How can a binder grip a surface where hydrophobic side chains lie among charged groups and exposed backbone? Covering the oily parts is favorable, but any polar group that loses its water needs a new partner. This is the problem a nanobody faces on a bacterial ABM domain-containing protein, at a site built from helices, strands and a loop. Nothing here comes from a binding experiment: every structure and outcome is a computed prediction.

The target sequence is: MSVLVILELNANPGKGKDITDFLRDELKHTRGWDNCNTITVNANQEDPDNLVFVEDWDSKEQYEKYLAWRTEKGDIEQLVSLLSGPPSIRYFDNQGV

The starting nanobody, our first lead, is: EVQLVESGGGVVQPGGSLRLSCAASGFTFSSYAMYWYRQAAGIERELIAAIYRSGITQYVDSVKGRFTISRDNSENTMYLQMNSLRAEDTGLYYCARNENPYSIFNPKGDLIWGQGTLVTVSS

Here is the predicted structure of the unmutated complex.
């Protein structure tokens, strides 16, 4: 059963581009995971430092394995250093419509 | 058994200070990001501060510059130093931990909570 992941970040002023620049190469690795179906990164038109990630994964458990890999590499703490507050994450089940 | 026990709450006048503690047990404290939340009457719990495994800290705007989160991994304890307290800081203060050590992005999800400690700021 696939899961939709909505991750919302608020970057420090002017740092939204730093995040998307970092992700440009790193998401090639993410999209190579068998369990990652799609991932897009979207900037709020009214606040370019507000980013929303829309991700489709095979399961929450597979997404958490991916997060563990990123955490062990130090990537998550590096990302957090560019944020003005804690990130928000929500999980949604596909309703098949 | 995972336990988080808050202490240090009390009654204080506006402009005063309090230091809250969160004593942790039953898990490897140094492996987890830790959080402080507060809850005013009739309102959902709001995240106010975070401290990560590396020691990086984050604060919401309403407490930035007045509150300082810290941790002592050797004592399995997180702290919140609250200075320049205001009436709107009144509420129950909770410490919290993520469900697992690699899930640092879940402030609304499956958190492990303490019991809360009451802070009352009144003249």
């Amino acid at each position: 059963m696939s899961v939709l992941v909505i991750l919302e970040l608020n970057a420090n002023p002017g740092k939204g581009k730093d995040i998307t620049d970092f992700l440009r190469d790193e998401l090639k690795h993410t999209r190579g995971w068998d369990n990652c179906n799609t991932i897009t990164v979207n900037a709020n038109q009214e606040d370019p430092d507000n980013l929303v990630f829309v991700e489709d994964w095979d399961s929450k458990e597979q997404y958490e394995k991916y997060l563990a890999w990123r955490t062990e590499k130090g990537d998550i703490e590096q990302l957090v250093s560019l944020l003005s507050g804690p990130p928000s994450i929500r999980y949604f089940d596909n309703q098949g419509v | 058994e995972v336990q988080l026990v808050e202490s240090g709450g009390g009654v204080v006048q506006p402009g005063g200070s309090l230091r809250l503690s969160c004593a942790a047990s039953g898990f490897t404290f140094s492996s987890y990001a830790m959080y402080w939340y507060r809850q005013a009457a009739g309102i959902e719990r709001e995240l106010i501060a975070a401290i990560y495994r590396s020691g990086i800290t984050q604060y919401v705007d309403s407490v930035k510059g007045r509150f300082t989160i810290s941790r002592d991994n050797s004592e399995n304890t997180m702290y919140l130093q609250m200075n320049s307290l205001r009436a709107e800081d009144t509420g129950l203060y909770y410490c919290a931990r993520n469900e697992n050590p690699y899930s640092i992005f879940n402030p609304k999800g499956d958190l492990i909570w303490g019991q809360g400690t009451l802070v009352t700021v009144s003249s």

Numbering runs sequentially along each chain, without an antibody scheme. At the start, the binder's CDR2 lies against the target's stretch from E77 to P86. In CDR3, F105 rests among the target's L7, I76, P87 and I89, and D110 forms a salt bridge with target K60. Each candidate is made from the current lead and compared with it, and its mutations carry forward only if it takes the lead.

What happens when we change Y to V at position 102, in CDR3? Predicted affinity stays about the same. The tyrosine lies against the target's helical residues E64, A68 and T71. Valine has less reach, but this candidate has no reliable bound model, so contacts cannot explain why the ranking holds.

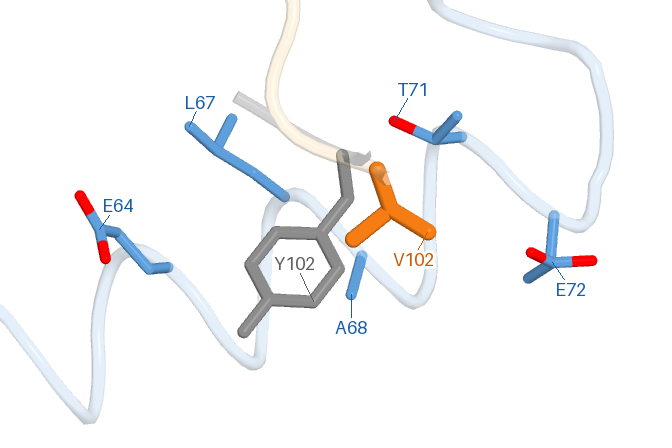
Y to V at binder position 102 near target E64, A68 and T71, with the old side chain gray, the new one orange and target residues blue. In every panel, a dashed line is a polar contact in that particular model; the text follows the consensus of the predictions, so the two can differ.

What about S to V at position 54, in CDR2? Predicted affinity decreases. The serine hydrogen bonds to target E77, and valine has no hydroxyl to offer that carboxylate. This is a plausible cause, although the candidate's placement is uncertain.

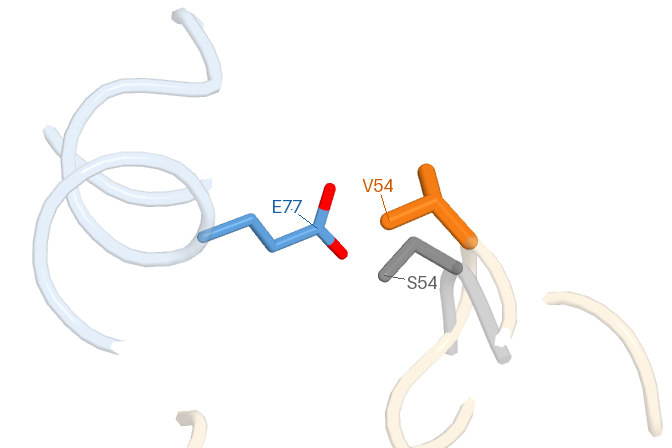
S to V at position 54, beside target E77.

How does N to V at position 100, in CDR3, fare? It lowers predicted affinity. The asparagine only grazes target E64, and no dependable pose emerges with valine. A polar residue may suit this acidic neighbor better, but so faint a contact explains little.

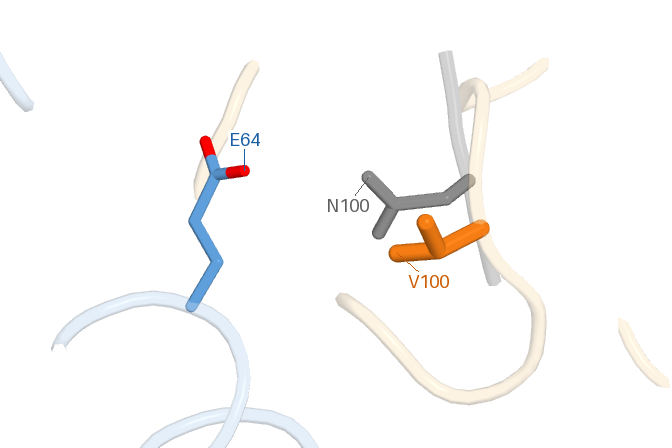
N to V at position 100, beside target E64.

What does Q to Y at position 58, in CDR2, do? Predicted affinity falls. The glutamine hydrogen bonds to the target backbone at V80, L83 and G85 and rests on G85 and P86. Where tyrosine sits is unresolved, but its rigid ring probably cannot reproduce the amide's bonding geometry.

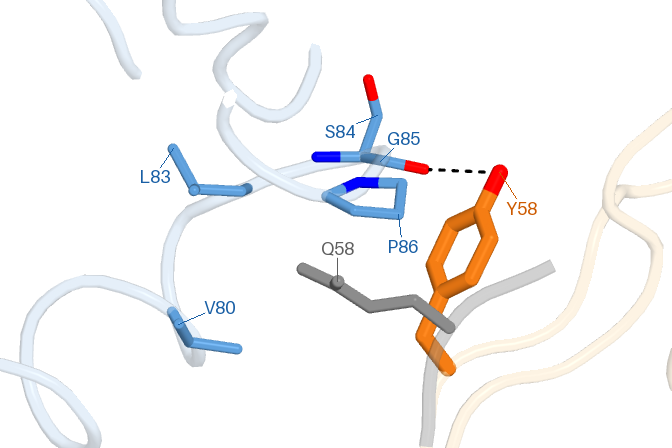
Q to Y at position 58, with target V80 and L83 through P86.

Suppose we combine Y to R at position 52 with Y to K at position 59, both in CDR2? The pair decreases predicted affinity. In the lead, Y52 covers target V80, while Y59 merely brushes target S84. Putting charge beside a valine may be costly, but without a trustworthy pose or separate tests we cannot blame either mutation alone.

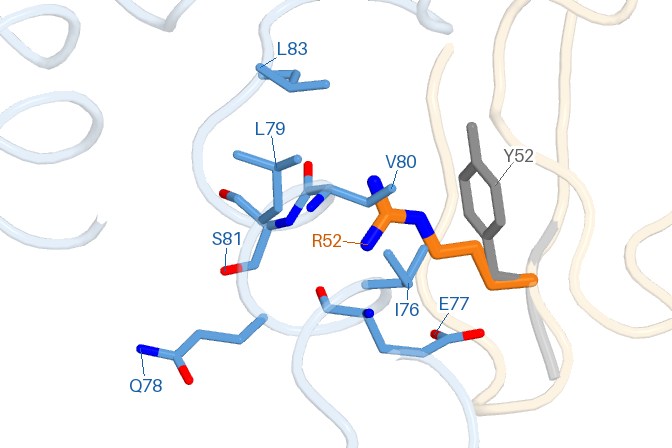
Y to R at position 52, laid onto the earlier design's pose near target E77, V80 and S81.

Back in CDR3, what comes of I to P at position 104? Predicted affinity increases, and this candidate becomes the current lead. Proline keeps isoleucine's contact with target I76, while binder R53 loses its backbone hydrogen bond to target E77 and binder Y102 no longer touches target E64. The contacts do not explain the gain; perhaps proline's ring restrains the loop in a useful shape.

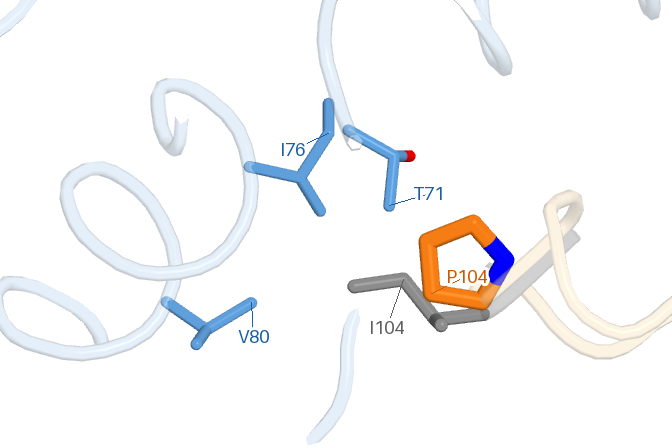
I to P at position 104, with target T71, I76 and V80.

What if we change Y to A at position 52? Predicted affinity decreases sharply. The tyrosine rests on target V80, and with alanine no convincing complex is found. A lone methyl group likely leaves that hydrophobic surface poorly covered.

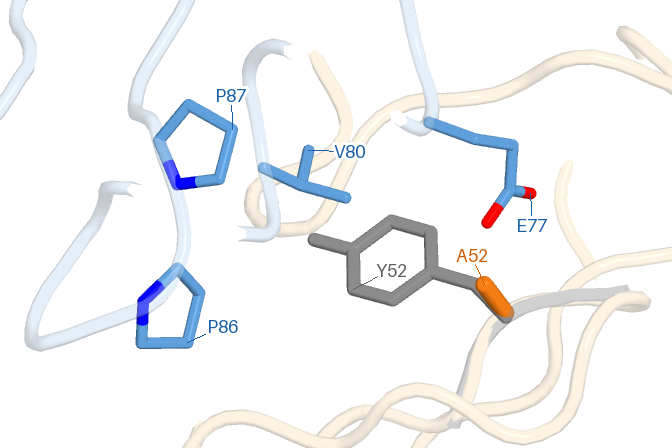
Y to A at position 52, laid onto the earlier design's pose near target E77 and V80.

And S to H at position 54? There is a large decrease in predicted affinity. Serine's hydrogen bond to target E77 gives way to an ill-defined binding mode. Histidine can also donate hydrogen bonds, so this result, taken with valine's, suggests that small size matters alongside polarity.

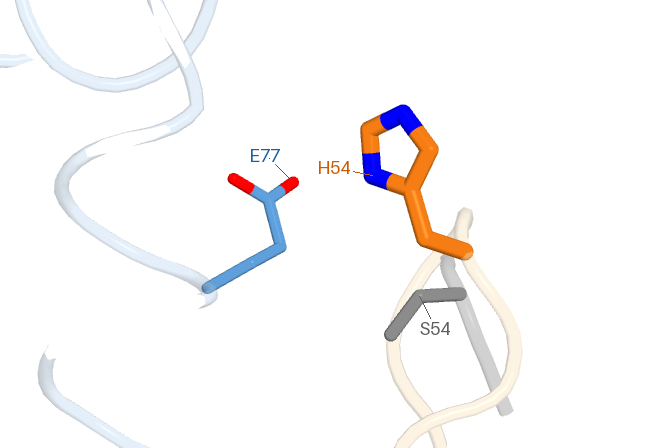
S to H at position 54, beside target E77.

Where does Y to T at position 52 leave us? Predicted affinity drops steeply. The candidate cannot be placed reliably, but threonine keeps a hydroxyl and gives up the ring, suggesting that a hydroxyl cannot stand in for tyrosine's packing against target V80.

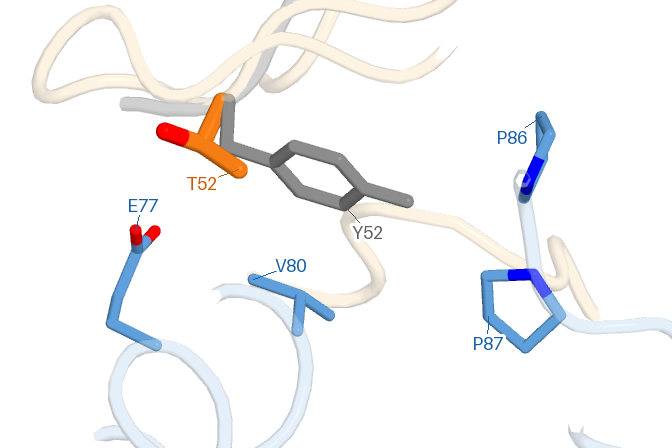
Y to T at position 52, laid onto the earlier design's pose near target E77 and V80.

What follows from P to H at position 107, in CDR3? Predicted affinity rises, and the mutation joins the current lead. Both residues lie against the target's strand residues I89 and Y91, so the partners alone do not explain it. Histidine's flat ring may fit the target tyrosine better, or removing proline may free the backbone.

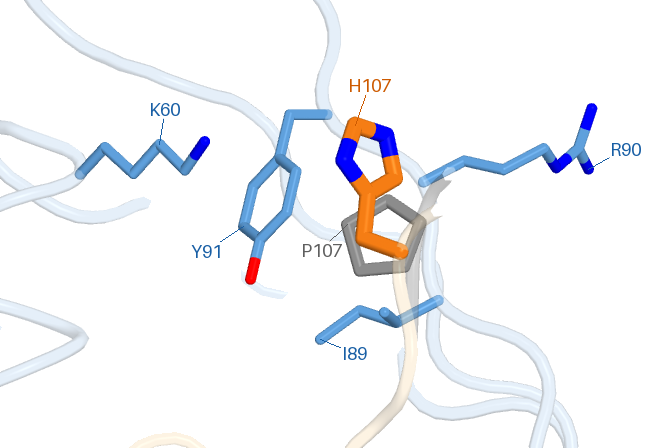
P to H at position 107, with target K60, I89, R90 and Y91.

In the same loop, what does S to N at position 103 bring? An increase in predicted affinity makes this the current lead. Serine has no persistent partner, whereas asparagine hydrogen bonds to target E64 and Y91 and nestles against E64 and L67. Its longer amide seems able to bridge helix and strand. Binder N100 also gains a hydrogen bond to target E64, and binder N106 gains one to the backbone of target P87.

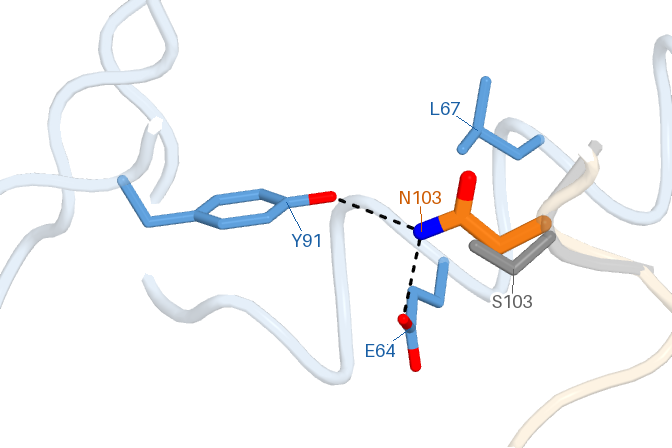
S to N at position 103, with target E64, L67 and Y91.

What about S to G at position 54 together with H to P at position 107? Predicted affinity decreases greatly. Glycine bonds to target E77 through its backbone but lacks serine's side-chain bond and packing, and proline touches target I89 without histidine's contact with Y91. Binder N106 loses its bond to target P87, while binder R53 gains contact with target T71. The proline reverses an earlier gain, but either mutation may contribute here.

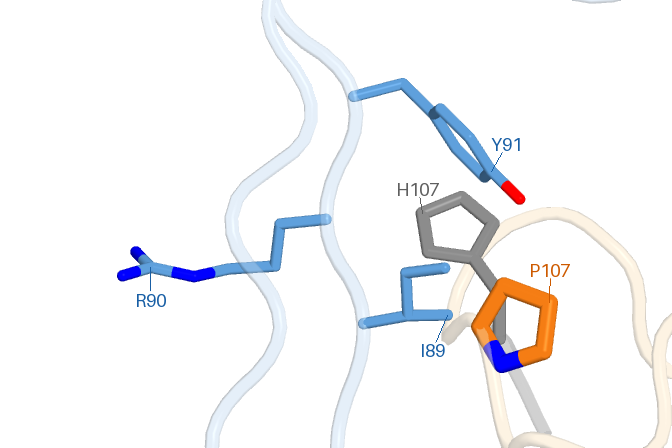
H to P at position 107, with target I89, R90 and Y91.

How does CDR3 respond to N to P at position 106 plus K to P at position 108? Predicted affinity increases, and both pass into the current lead. Position 106 gives up its hydrogen bond to the backbone of target P87 and only skims P87 and I89, while position 108 has no lasting contact before or after. Between them, binder H107 trades packing against target I89 for a hydrogen bond to its backbone. The prolines may stiffen the loop around that histidine, though their effects cannot be separated.

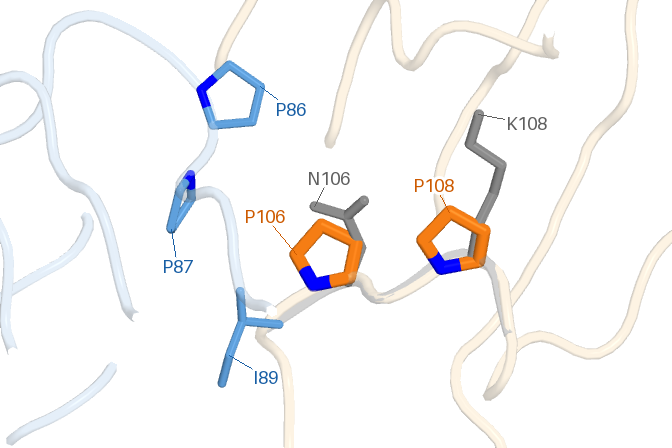
N to P at position 106 and K to P at position 108, with target P86, P87 and I89.

What would you expect from Y to I at position 102? Predicted affinity falls sharply. In this lead, tyrosine spans target A68, T71 and E72, and its backbone hydrogen bonds to T71; isoleucine reaches only A68. Binder N100 also loses its bond to target E64, and binder N103 loses hold of target L67 and Y91. Since valine makes little difference in the starting design, the ring may matter most once this neighboring network exists.

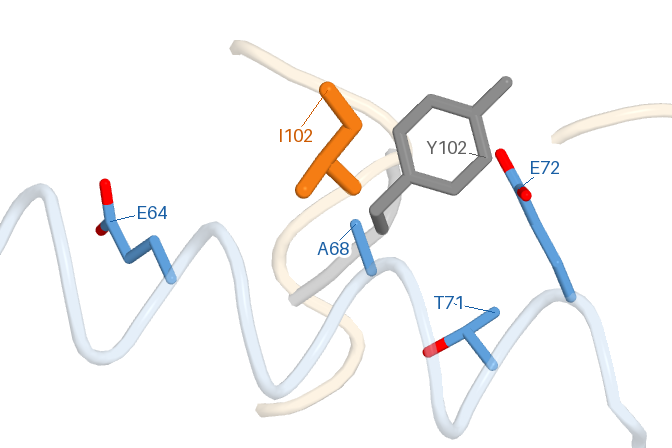
Y to I at position 102, with target E64, A68, T71 and E72.

How about Q to M at position 58? The decrease in predicted affinity is large. Methionine packs broadly, against target V80, L83, G85, P86 and P87, but cannot make glutamine's hydrogen bonds to the backbone of V80 and G85. Binder N103 also loses its packing against target E64. Extra nonpolar contact apparently does not pay for leaving backbone groups unpartnered.

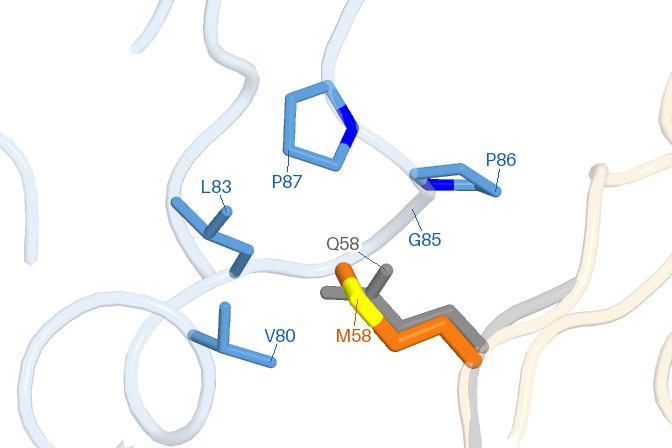
Q to M at position 58, with target V80, L83, G85, P86 and P87.

Next door, what is the effect of Y to A at position 59? Predicted affinity is essentially unchanged, and the lead keeps its tyrosine. Either residue makes only glancing contact with target S84, G85 and P86, so this ring seems to contribute little to the interface.

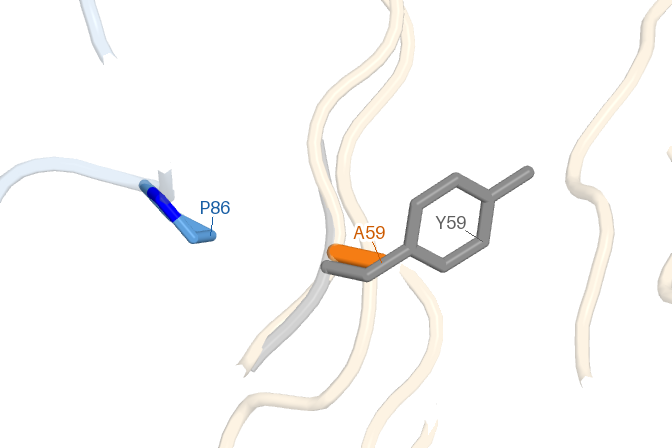
Y to A at position 59, near target P86.

What happens with N to K at position 103? Predicted affinity decreases. Lysine touches target E64 and forms a salt bridge with it, but gives up asparagine's bond to Y91 and contact with L67. Hydrogen bonds from binder N100 to target E64 and from binder Y102 to target T71 also vanish, although binder P104 now meets target L67. The charge pair appears to be worth less than the network it displaces.

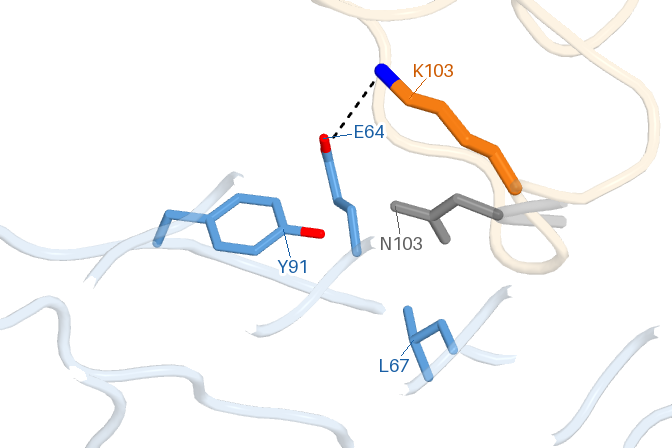
N to K at position 103, with target E64, L67 and Y91.

Suppose we pair Y to V at position 52 with Q to V at position 58? Together they lower predicted affinity. The valine at 52 keeps contact with target V80 and adds E77, while the one at 58 rests on target G85 and P86 without glutamine's hydrogen bonds. Binder S54 gains a backbone bond to target E77, and binder Y102 loses packing against target T71. The missing amide is a reasonable suspect, but the cost may be shared.

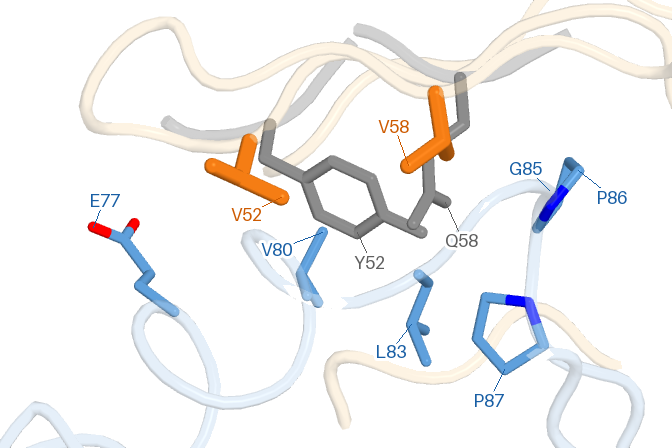
Y to V at position 52 and Q to V at position 58, with target E77, V80, G85 and P86.

And what of I to R at position 56, in CDR2? Predicted affinity goes down. Isoleucine leans on target S81; arginine keeps that contact, adds V80 and forms a salt bridge with E77. However, binder Q58 loses its bond to the backbone of target G85, and binder N103 its packing against target E64. Those losses, with the cost of stripping water from the charges, may outweigh the gains.

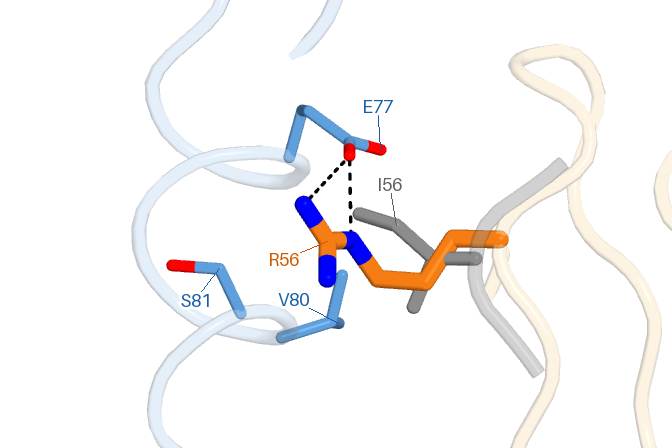
I to R at position 56, with target E77, V80 and S81.

The best design of the series therefore carries S to N at position 103, I to P at position 104, N to P at position 106, P to H at position 107 and K to P at position 108, all in CDR3. Its predicted affinity is far above that of the start, and its modelled interface is well defined.

Its sequence is: EVQLVESGGGVVQPGGSLRLSCAASGFTFSSYAMYWYRQAAGIERELIAAIYRSGITQYVDSVKGRFTISRDNSENTMYLQMNSLRAEDTGLYYCARNENPYNPFPHPGDLIWGQGTLVTVSS

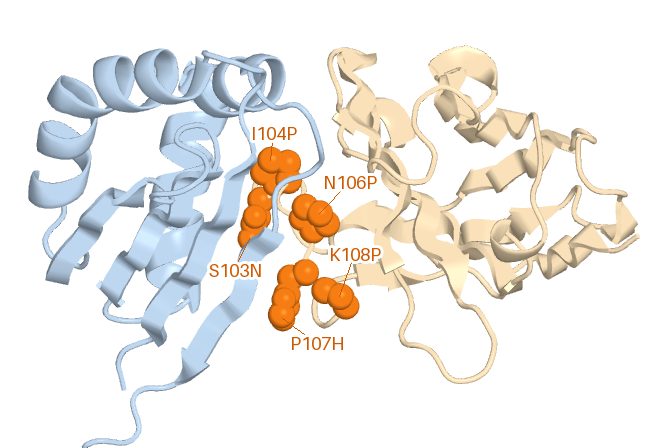
The whole final complex, with the target pale blue, the binder pale orange and the side chains that differ from the start as orange spheres.

So what does this target want from a binder? In CDR2, the predictions favor tyrosine at 52 over target V80, a small hydrogen-bonding serine at 54 beside target E77, isoleucine over arginine at 56, and glutamine at 58 to partner the backbone of target V80 and G85. Position 59 seems more forgiving. In the modelled complex, the framework lends support, with L47 and V60 against target P86 and K64 bonded to the backbone of target S84.

In CDR3, the predictions favor tyrosine at 102 along the target helix, asparagines at 100 and 103 for target E64, with the latter also reaching Y91, and histidine at 107 against the target strand. They also favor proline at 104 and the proline pair at 106 and 108, possibly for loop shape. Binder F105 fills the hydrophobic center and binder D110 pairs with target K60, although no candidate tests either.

The predictions argue against shrinking the tyrosine at 52, or the one at 102 once its neighbors are engaged, against bulk at 54, and against exchanging well-placed hydrogen bonds for extra nonpolar contact at 58 or a salt bridge at 56 or 103.